# Mutating a minibinder against bacteriophage Gp15

The target is the bacteriophage Gp15 protein.

Target sequence: MRLNDPLVTEFEFGGKVYAIDLAFDNVLDAFDVLEDESLRDFERVEVCLSLLLEEPNSQELIFPLWNHIYETFIHSDEKHTIEVDRKGNPLPVQKEQQQVIDFDKDADYIFASFQQAYNINLYKEQGKLHWHEFKALLNGLPSDTVMQRIIQIRLWEPSKGDSEETKQTMRELQRAYSLGEEVEE

Starting binder sequence: TEEELKRLYREYRRLSRELIYYIRLGGPIAAAAIEDLLGQIADVAARIDAAIRERARLRAEAARQ

Predicted starting complex, target first:
Amino acid sequence: MRLNDPLVTEFEFGGKVYAIDLAFDNVLDAFDVLEDESLRDFERVEVCLSLLLEEPNSQELIFPLWNHIYETFIHSDEKHTIEVDRKGNPLPVQKEQQQVIDFDKDADYIFASFQQAYNINLYKEQGKLHWHEFKALLNGLPSDTVMQRIIQIRLWEPSKGDSEETKQTMRELQRAYSLGEEVEE
Amino acid sequence: TEEELKRLYREYRRLSRELIYYIRLGGPIAAAAIEDLLGQIADVAARIDAAIRERARLRAEAARQ
């Protein structure tokens, strides 16, 4: 996406123009639906289209339409390989493909970090802040924000110069902020 | 008409928002509400489809005059 391109509010698919609401919170709501195991795939996509599109005019084409929206405006990345996972690691984990943010578990950290770094109250930005803007700001969080510190804790790897005390401290922090925590009983 | 479609689209989103509330709530009471809401969403979707087809029919007739 270029700085002189407008933020996406409509698109053409199958000869029709669709108005789309890509406010960040609307996209996050769609993720909640997609992740719910109680729904069938048709139901998930139908609800996601009803959330994002002002007039979802083509019910019989819902899967192609959803795939276009998701790949083009939500998960698209202009220059690298695709990881189409909100979490749950559908791609086999290479060492570089660690999940570093969870929008549910890190919500308070993201909220506080946006307030600290940008003076942005994300609750007041619901319905307004575009998904692209949200992702860009999230990726650009300064190193002194809590969300960025947690990311660095999750990505930390021991080096030969680290003391055993440092290594133990970082491992404890990694356990505290772990996203692979489906392990508790 | 266009006003009916706007009302149906608003209802569609309203039901979808209510569904999200119960998805987040979880549990057996939420499961029953989800099932009921999915039925209502399907009904509204069918009404939207019918209204779109009627609009297309009327527009095609108008274009032939």

Every structure and outcome described here is a computed prediction that has not been verified by measurement.

## 1. S to N at position 16

Honestly, the S to N mutant at position 16 looks like a large step backward in predicted binding. In the starting design, S16 on the binder's first helix hydrogen bonds to target S50 and rests against target L51. With asparagine there, the model finds no convincing way to dock the binder. Asparagine can also form hydrogen bonds, but it is larger and probably does not fit where serine does. We keep the starting design.

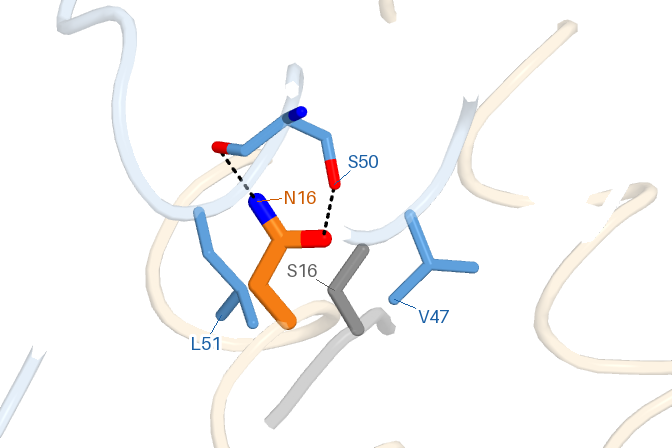
S to N at binder position 16, with the old side chain in gray, the new one in orange, and target V47, S50 and L51 in blue. Each close-up shows one of several predicted models, with close polar atoms joined by dashes; the description keeps to bonds found in a majority of the models.

## 2. R to E at position 24

With R to E at position 24, affinity for the target is estimated to be far lower than that of the starting design. Binder R24, further along the first helix, forms salt bridges with target D29 and D32, whereas the mutant cannot be placed reliably. The likely reason is that glutamate brings a negative charge to an acidic patch, turning attraction into repulsion. R24 stays.

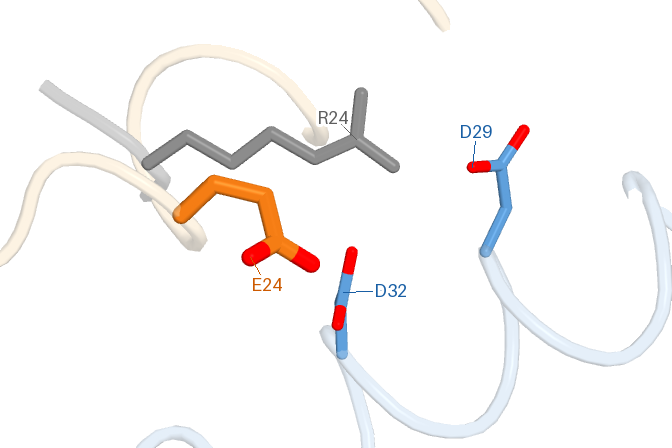
R to E at binder position 24, laid onto the earlier design's pose beside target D29 and D32.

## 3. S to V at position 16

If we introduce S to V at position 16, what we see is much looser predicted binding. Valine has no hydroxyl to offer target S50, its branched side chain is bulkier than serine's, and no clear binding arrangement emerges. Since both a polar and a nonpolar replacement fare badly, this site seems to need something very small, ideally able to hydrogen bond. We keep serine.

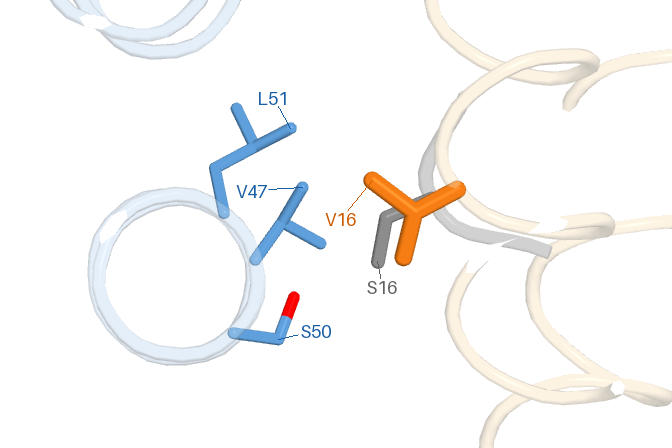
S to V at binder position 16, with target V47, S50 and L51.

## 4. R to Y at position 13

The R to Y mutant at position 13 looks like a major setback in the model. Binder R13 reaches from the first helix to a target loop and hydrogen bonds to the backbone of L53 and E54. With tyrosine, the binder's placement becomes uncertain. A long, flexible side chain with a positive tip suits backbone carbonyl oxygens, and a rigid ring probably cannot reach them in the same way. The mutation is dropped.

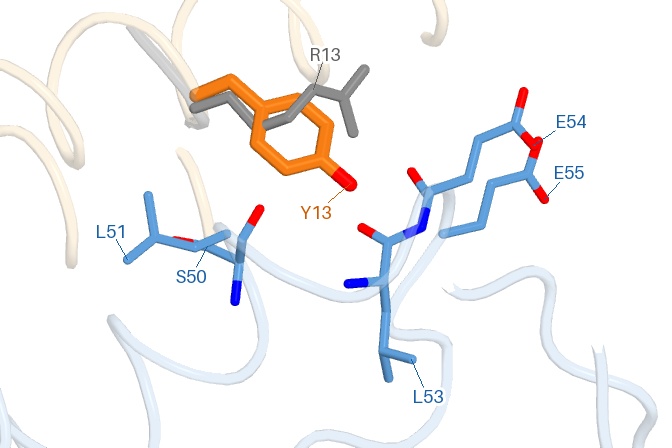
R to Y at binder position 13, overlaid on the earlier design's pose with target S50, L51, L53, E54 and E55.

## 5. L to G at position 19

For L to G at position 19, the estimated affinity falls far below that of the starting design. Binder L19, on the first helix, makes a hydrophobic contact with target V47, and the glycine mutant yields no dependable complex. Glycine removes the side chain and also tends to destabilize helices, so either effect could be responsible. L19 stays.

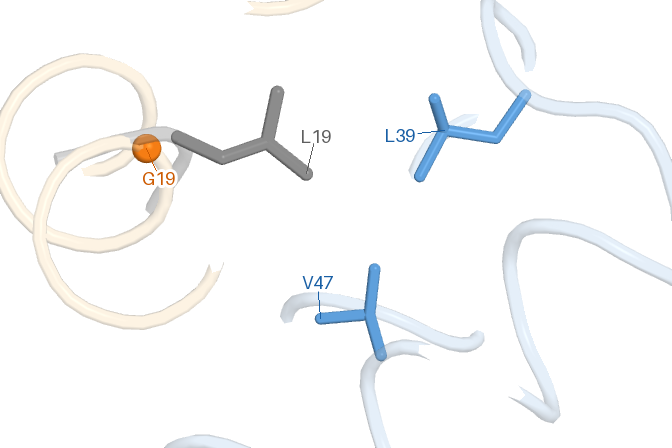
L to G at binder position 19, with target L39 and V47.

## 6. I to N at position 23

If we introduce I to N at position 23, we can expect much weaker binding. Binder I23, also on the first helix, lies against target V33 and D36. With asparagine, the model no longer settles on a docked structure. A polar amide is presumably a poor cover for the nonpolar side chain of target V33, so we keep isoleucine.

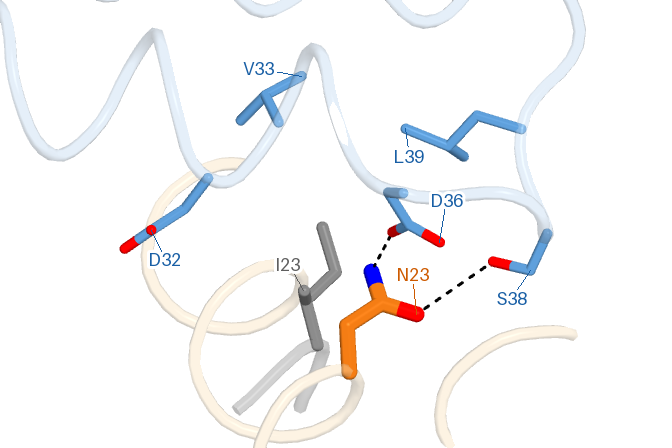
I to N at binder position 23, with target D32, V33, D36, S38 and L39.

## 7. I to F at position 23

Honestly, the I to F mutant at position 23 looks like a big loss in predicted affinity. Phenylalanine is hydrophobic, like the isoleucine that meets target V33 and D36, yet this mutant also lacks a trustworthy placement. Read alongside asparagine, it suggests that size and shape matter here as well as nonpolar character. The starting design is still the best design so far.

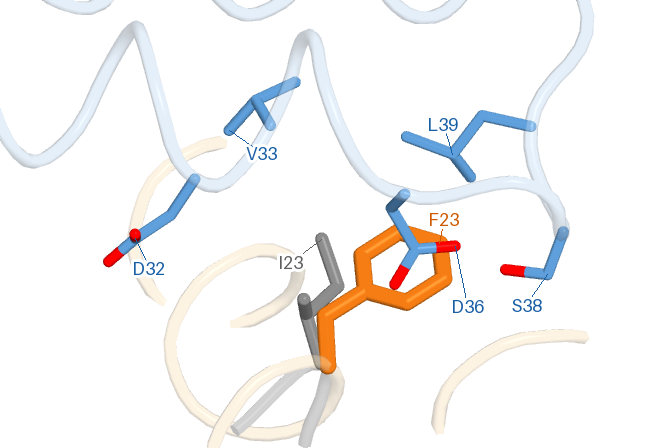
I to F at binder position 23, laid onto the earlier design's pose among target D32, V33, D36, S38 and L39.

## 8. L to R at position 38

With L to R at position 38, affinity is estimated to be higher than that of the best design so far. Binder L38, on the second helix, sits against target L39 and E43. Arginine keeps the contact with L39 and forms a salt bridge with E43. Elsewhere, binder Y9 gains a contact with target S50.

Arginine plausibly suits this mixed surface because its carbon stem can lie along a leucine while its tip pairs with a glutamate. It also comes close to the positive charge of target R40, apparently at a tolerable cost. We carry R38 forward.

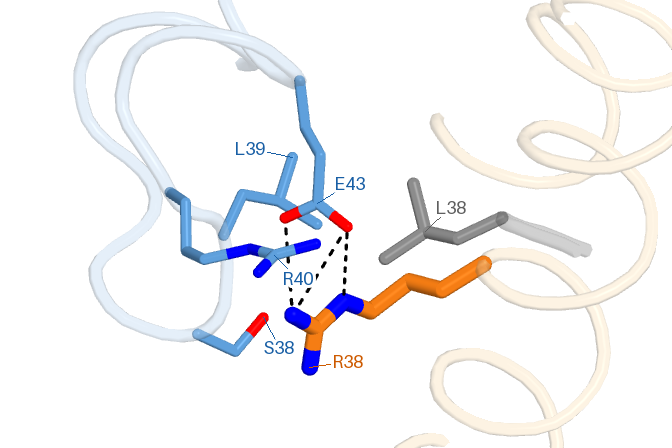
L to R at binder position 38, with target S38, L39, R40 and E43.

## 9. I to V at position 20

If we add I to V at position 20, what we see is much tighter predicted binding. In the best design so far, I20 on the first helix touches target V33 and L51. Valine, one carbon smaller, touches target D29 and L51. Nearby, binder R13 gains a hydrogen bond to the backbone of target L53 and a contact with target E54, and binder I23 now meets target D32. In exchange, binder Y9 loses its hydrogen bond to the backbone of target E55, and binder R24 loses its salt bridge with target D29.

The smaller side chain may let the helix seat more comfortably, though these mixed changes do not fully explain so large a gain. V20 joins R38 in the best design so far.

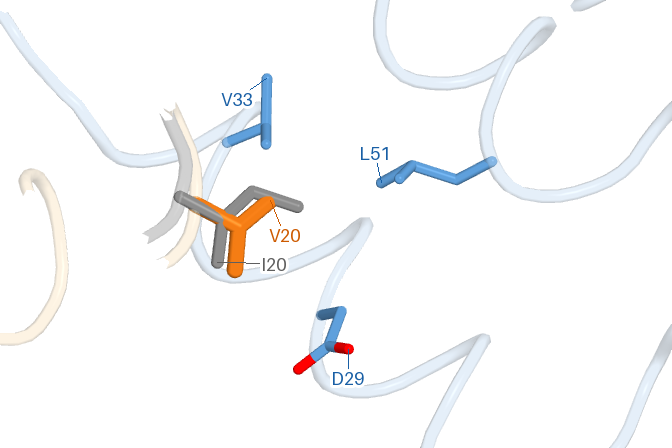
I to V at binder position 20, with target D29, V33 and L51.

## 10. R to K at position 13

Honestly, the R to K mutant at position 13 looks like a wash in the predictions. At this stage binder R13 hydrogen bonds to the backbone of target S50 and L53 and leans on target S50 and E54. Lysine preserves all of this except the contact with E54. Unlike tyrosine, it is a flexible, positively charged donor, which seems to be what this backbone needs. With nothing gained, the best design so far keeps R13.

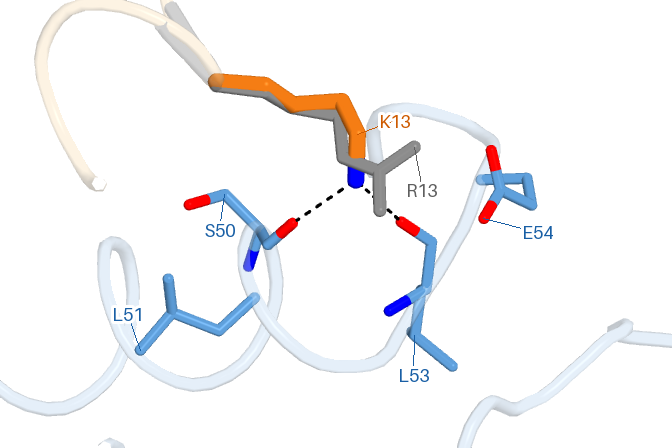
R to K at binder position 13, with target S50, L51, L53 and E54.

## 11. R to V at position 38

For R to V at position 38, affinity is estimated to be lower than that of the best design so far. Binder R38 hydrogen bonds to the backbone of target S38, lies along target L39 and pairs with target E43. Valine only grazes L39 and E43. Binder Y9 trades its contact with target S50 for contact with target L53 and hydrogen bonds to the backbone of L53 and E55, while binder Y12 loses touch with target V47.

Valine removes the like charge beside target R40, but that probably cannot make up for losing arginine's reach and salt bridge. R38 stays.

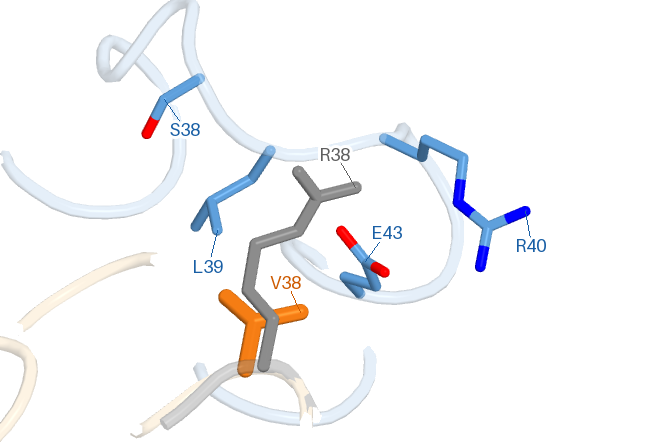
R to V at binder position 38, with target S38, L39, R40 and E43.

## 12. Mutations at positions 5, 12, 13 and 48

If we introduce L to V at position 5, Y to F at position 12, R to K at position 13 and I to L at position 48 together, the model predicts tighter binding. On the first helix, binder L5 rests on target P56, which valine only brushes. Binder F12 keeps tyrosine's contacts with target E46 and S50 but gives up target V47. Binder K13 retains the hydrogen bonds to the backbone of target S50 and L53 while losing contact with target E54. On the second helix, position 48 hardly reaches target P56 with either side chain. Binder Y9 also gains a hydrogen bond to the backbone of target L53.

The contacts offer no clear explanation, and no single mutation can take the credit; lysine alone made little difference in mutant 10. All four mutations are carried forward.

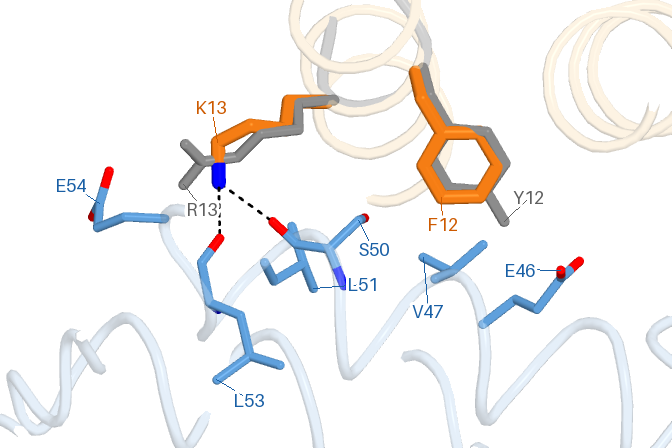
R to K at binder position 13 and Y to F at position 12, with target E46, V47, S50, L51, L53 and E54.

## 13. Mutations at positions 13, 38, 49 and 55

The mutant combining K to E at position 13, R to E at position 38, D to Q at position 49 and R to K at position 55 looks like a long step backward in predicted binding. Beforehand, binder K13 donates hydrogen bonds to the target backbone and binder R38 pairs with target E43. On the second helix, binder D49 touches target Q59 and binder R55 sits near the like charge of target K16. Afterward, no credible complex is found.

The glutamates are natural suspects, since one cannot donate those hydrogen bonds and the other would face target E43. Neither is tested alone, however, so this remains an inference. We discard the whole set.

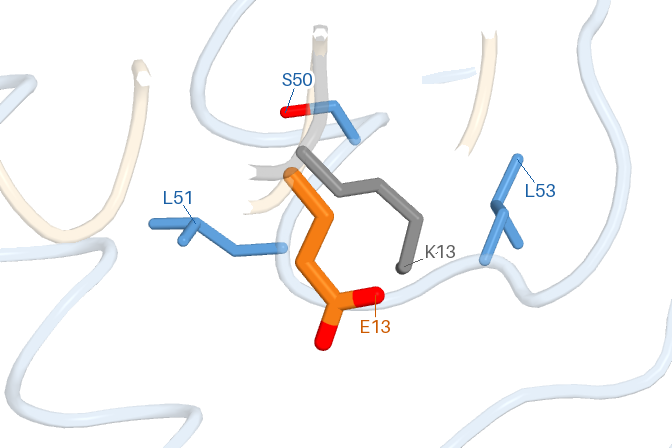
K to E at binder position 13, overlaid on the earlier design's pose with target S50, L51 and L53.

## 14. D to N at position 49

With D to N at position 49, affinity is estimated to be close to that of the best design so far. Asparagine keeps aspartate's contact with target Q59 and adds a hydrogen bond to it. A new hydrogen bond need not bring a net gain, and this one may simply replace bonds to water. The binder keeps D49.

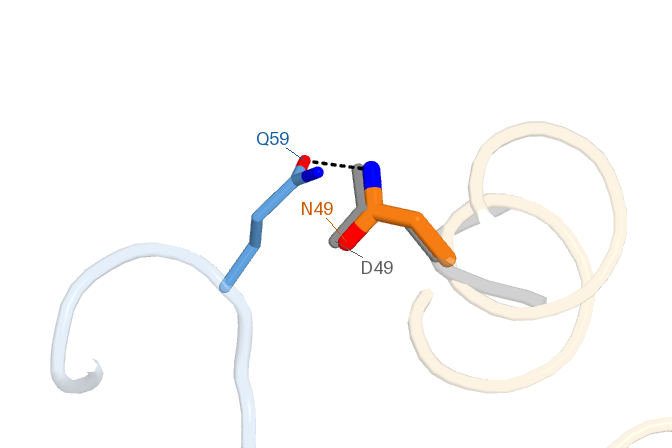
D to N at binder position 49, with target Q59.

## 15. I to L at position 41

If we introduce I to L at position 41, what we see is steady predicted binding. Either side chain reaches from the second helix just far enough to skim target V47. Binder F12 picks up a contact with that same valine, without apparent benefit. Exchanging similar hydrophobic residues at such a light contact probably changes little, and I41 stays.

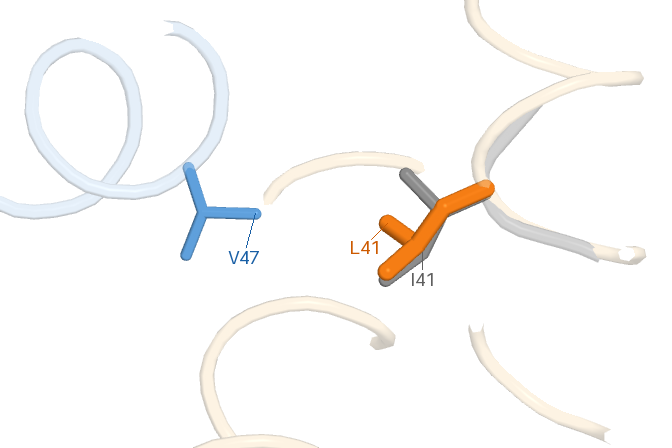
I to L at binder position 41, with target V47.

## 16. I to V at position 34

Honestly, the I to V mutant at position 34 looks like a draw in the model. Binder I34, on the second helix, makes only glancing contact with target S38 and L39, and valine brushes S38 alone. The same substitution matters greatly at position 20, but here the side chain is probably too peripheral for one carbon to count. We keep I34.

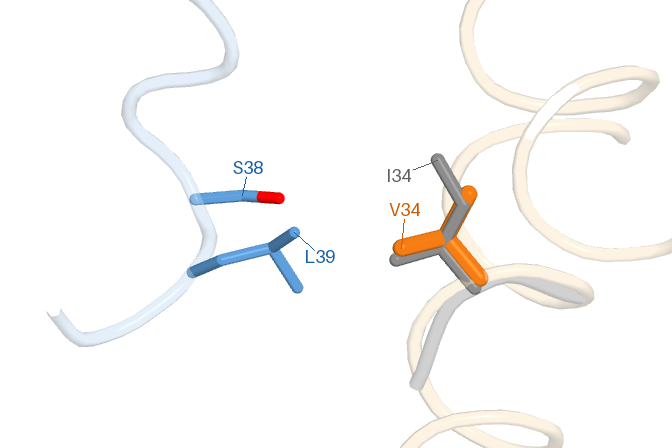
I to V at binder position 34, with target S38 and L39.

## 17. Mutations at positions 12, 16, 19 and 55

With F to N at position 12, S to T at position 16, L to R at position 19 and R to M at position 55, affinity is estimated to be far below that of the best design so far. Before the change, binder F12 covers target E46 and S50, binder S16 hydrogen bonds to target S50, binder L19 meets target V47, and binder R55 lies near target K16. The mutant has no well-defined position on the target.

Methionine would remove a possible repulsion, but the other mutations take away an aromatic ring, enlarge a sensitive serine and put a charge against a valine. Any of these could contribute, and we cannot separate them. None of the four is kept.

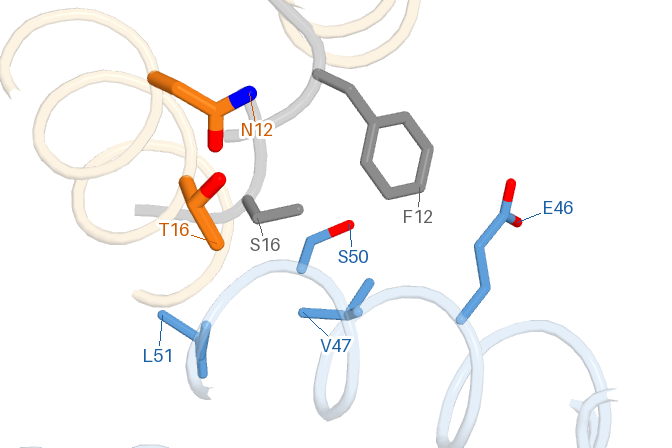
S to T at binder position 16 and F to N at position 12, with target E46, V47, S50 and L51.

## The final design

The best design overall is mutant 12, which is predicted to bind far better than the start. It carries L to V at position 5, Y to F at position 12, R to K at position 13, I to V at position 20, L to R at position 38 and I to L at position 48, and its interface is modelled with confidence.

Final binder sequence: TEEEVKRLYREFKRLSRELVYYIRLGGPIAAAAIEDLRGQIADVAARLDAAIRERARLRAEAARQ

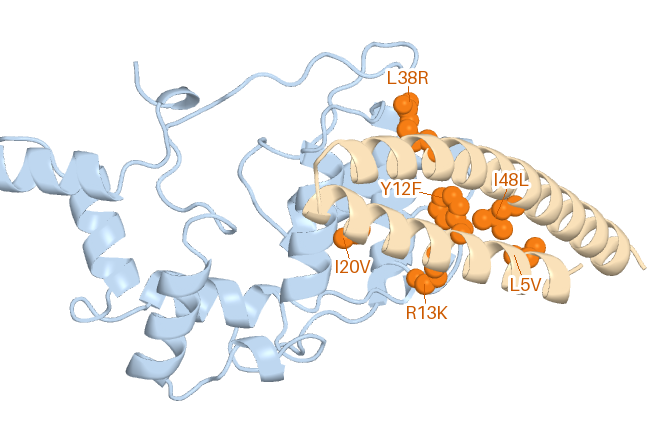
The whole final complex, with the target in pale blue, the binder in pale orange and the side chains that differ from the start as orange spheres.

## What this target wants from a binder

The predictions favor a first helix that fits closely against the target. At its center they favor a small serine at position 16 to hydrogen bond with target S50, surrounded by aliphatic side chains of suitable size: leucine at 19 against target V47, valine at 20 against target D29 and L51, and isoleucine at 23 against target D32, V33 and D36. In the final model, binder Y9 also lies along the target loop from L53 to P56, binder F12 covers target E46 and S50, and binder R17 hydrogen bonds to target N26, although none of these positions is tested alone.

Around that center, the predictions favor long, positively charged side chains: lysine or arginine at 13 for the backbone of target S50 and L53, arginine at 24 for target D32, and arginine at 38 on the second helix for target L39 and E43. Conservative changes at binder positions 34, 41 and 49 make little predicted difference.

The predictions argue against enlarging position 16, placing tyrosine at 13, stripping the side chain from 19, putting a polar amide or a bulky ring at 23, shortening 38 to valine, or pointing a negative charge at the target's acidic residues.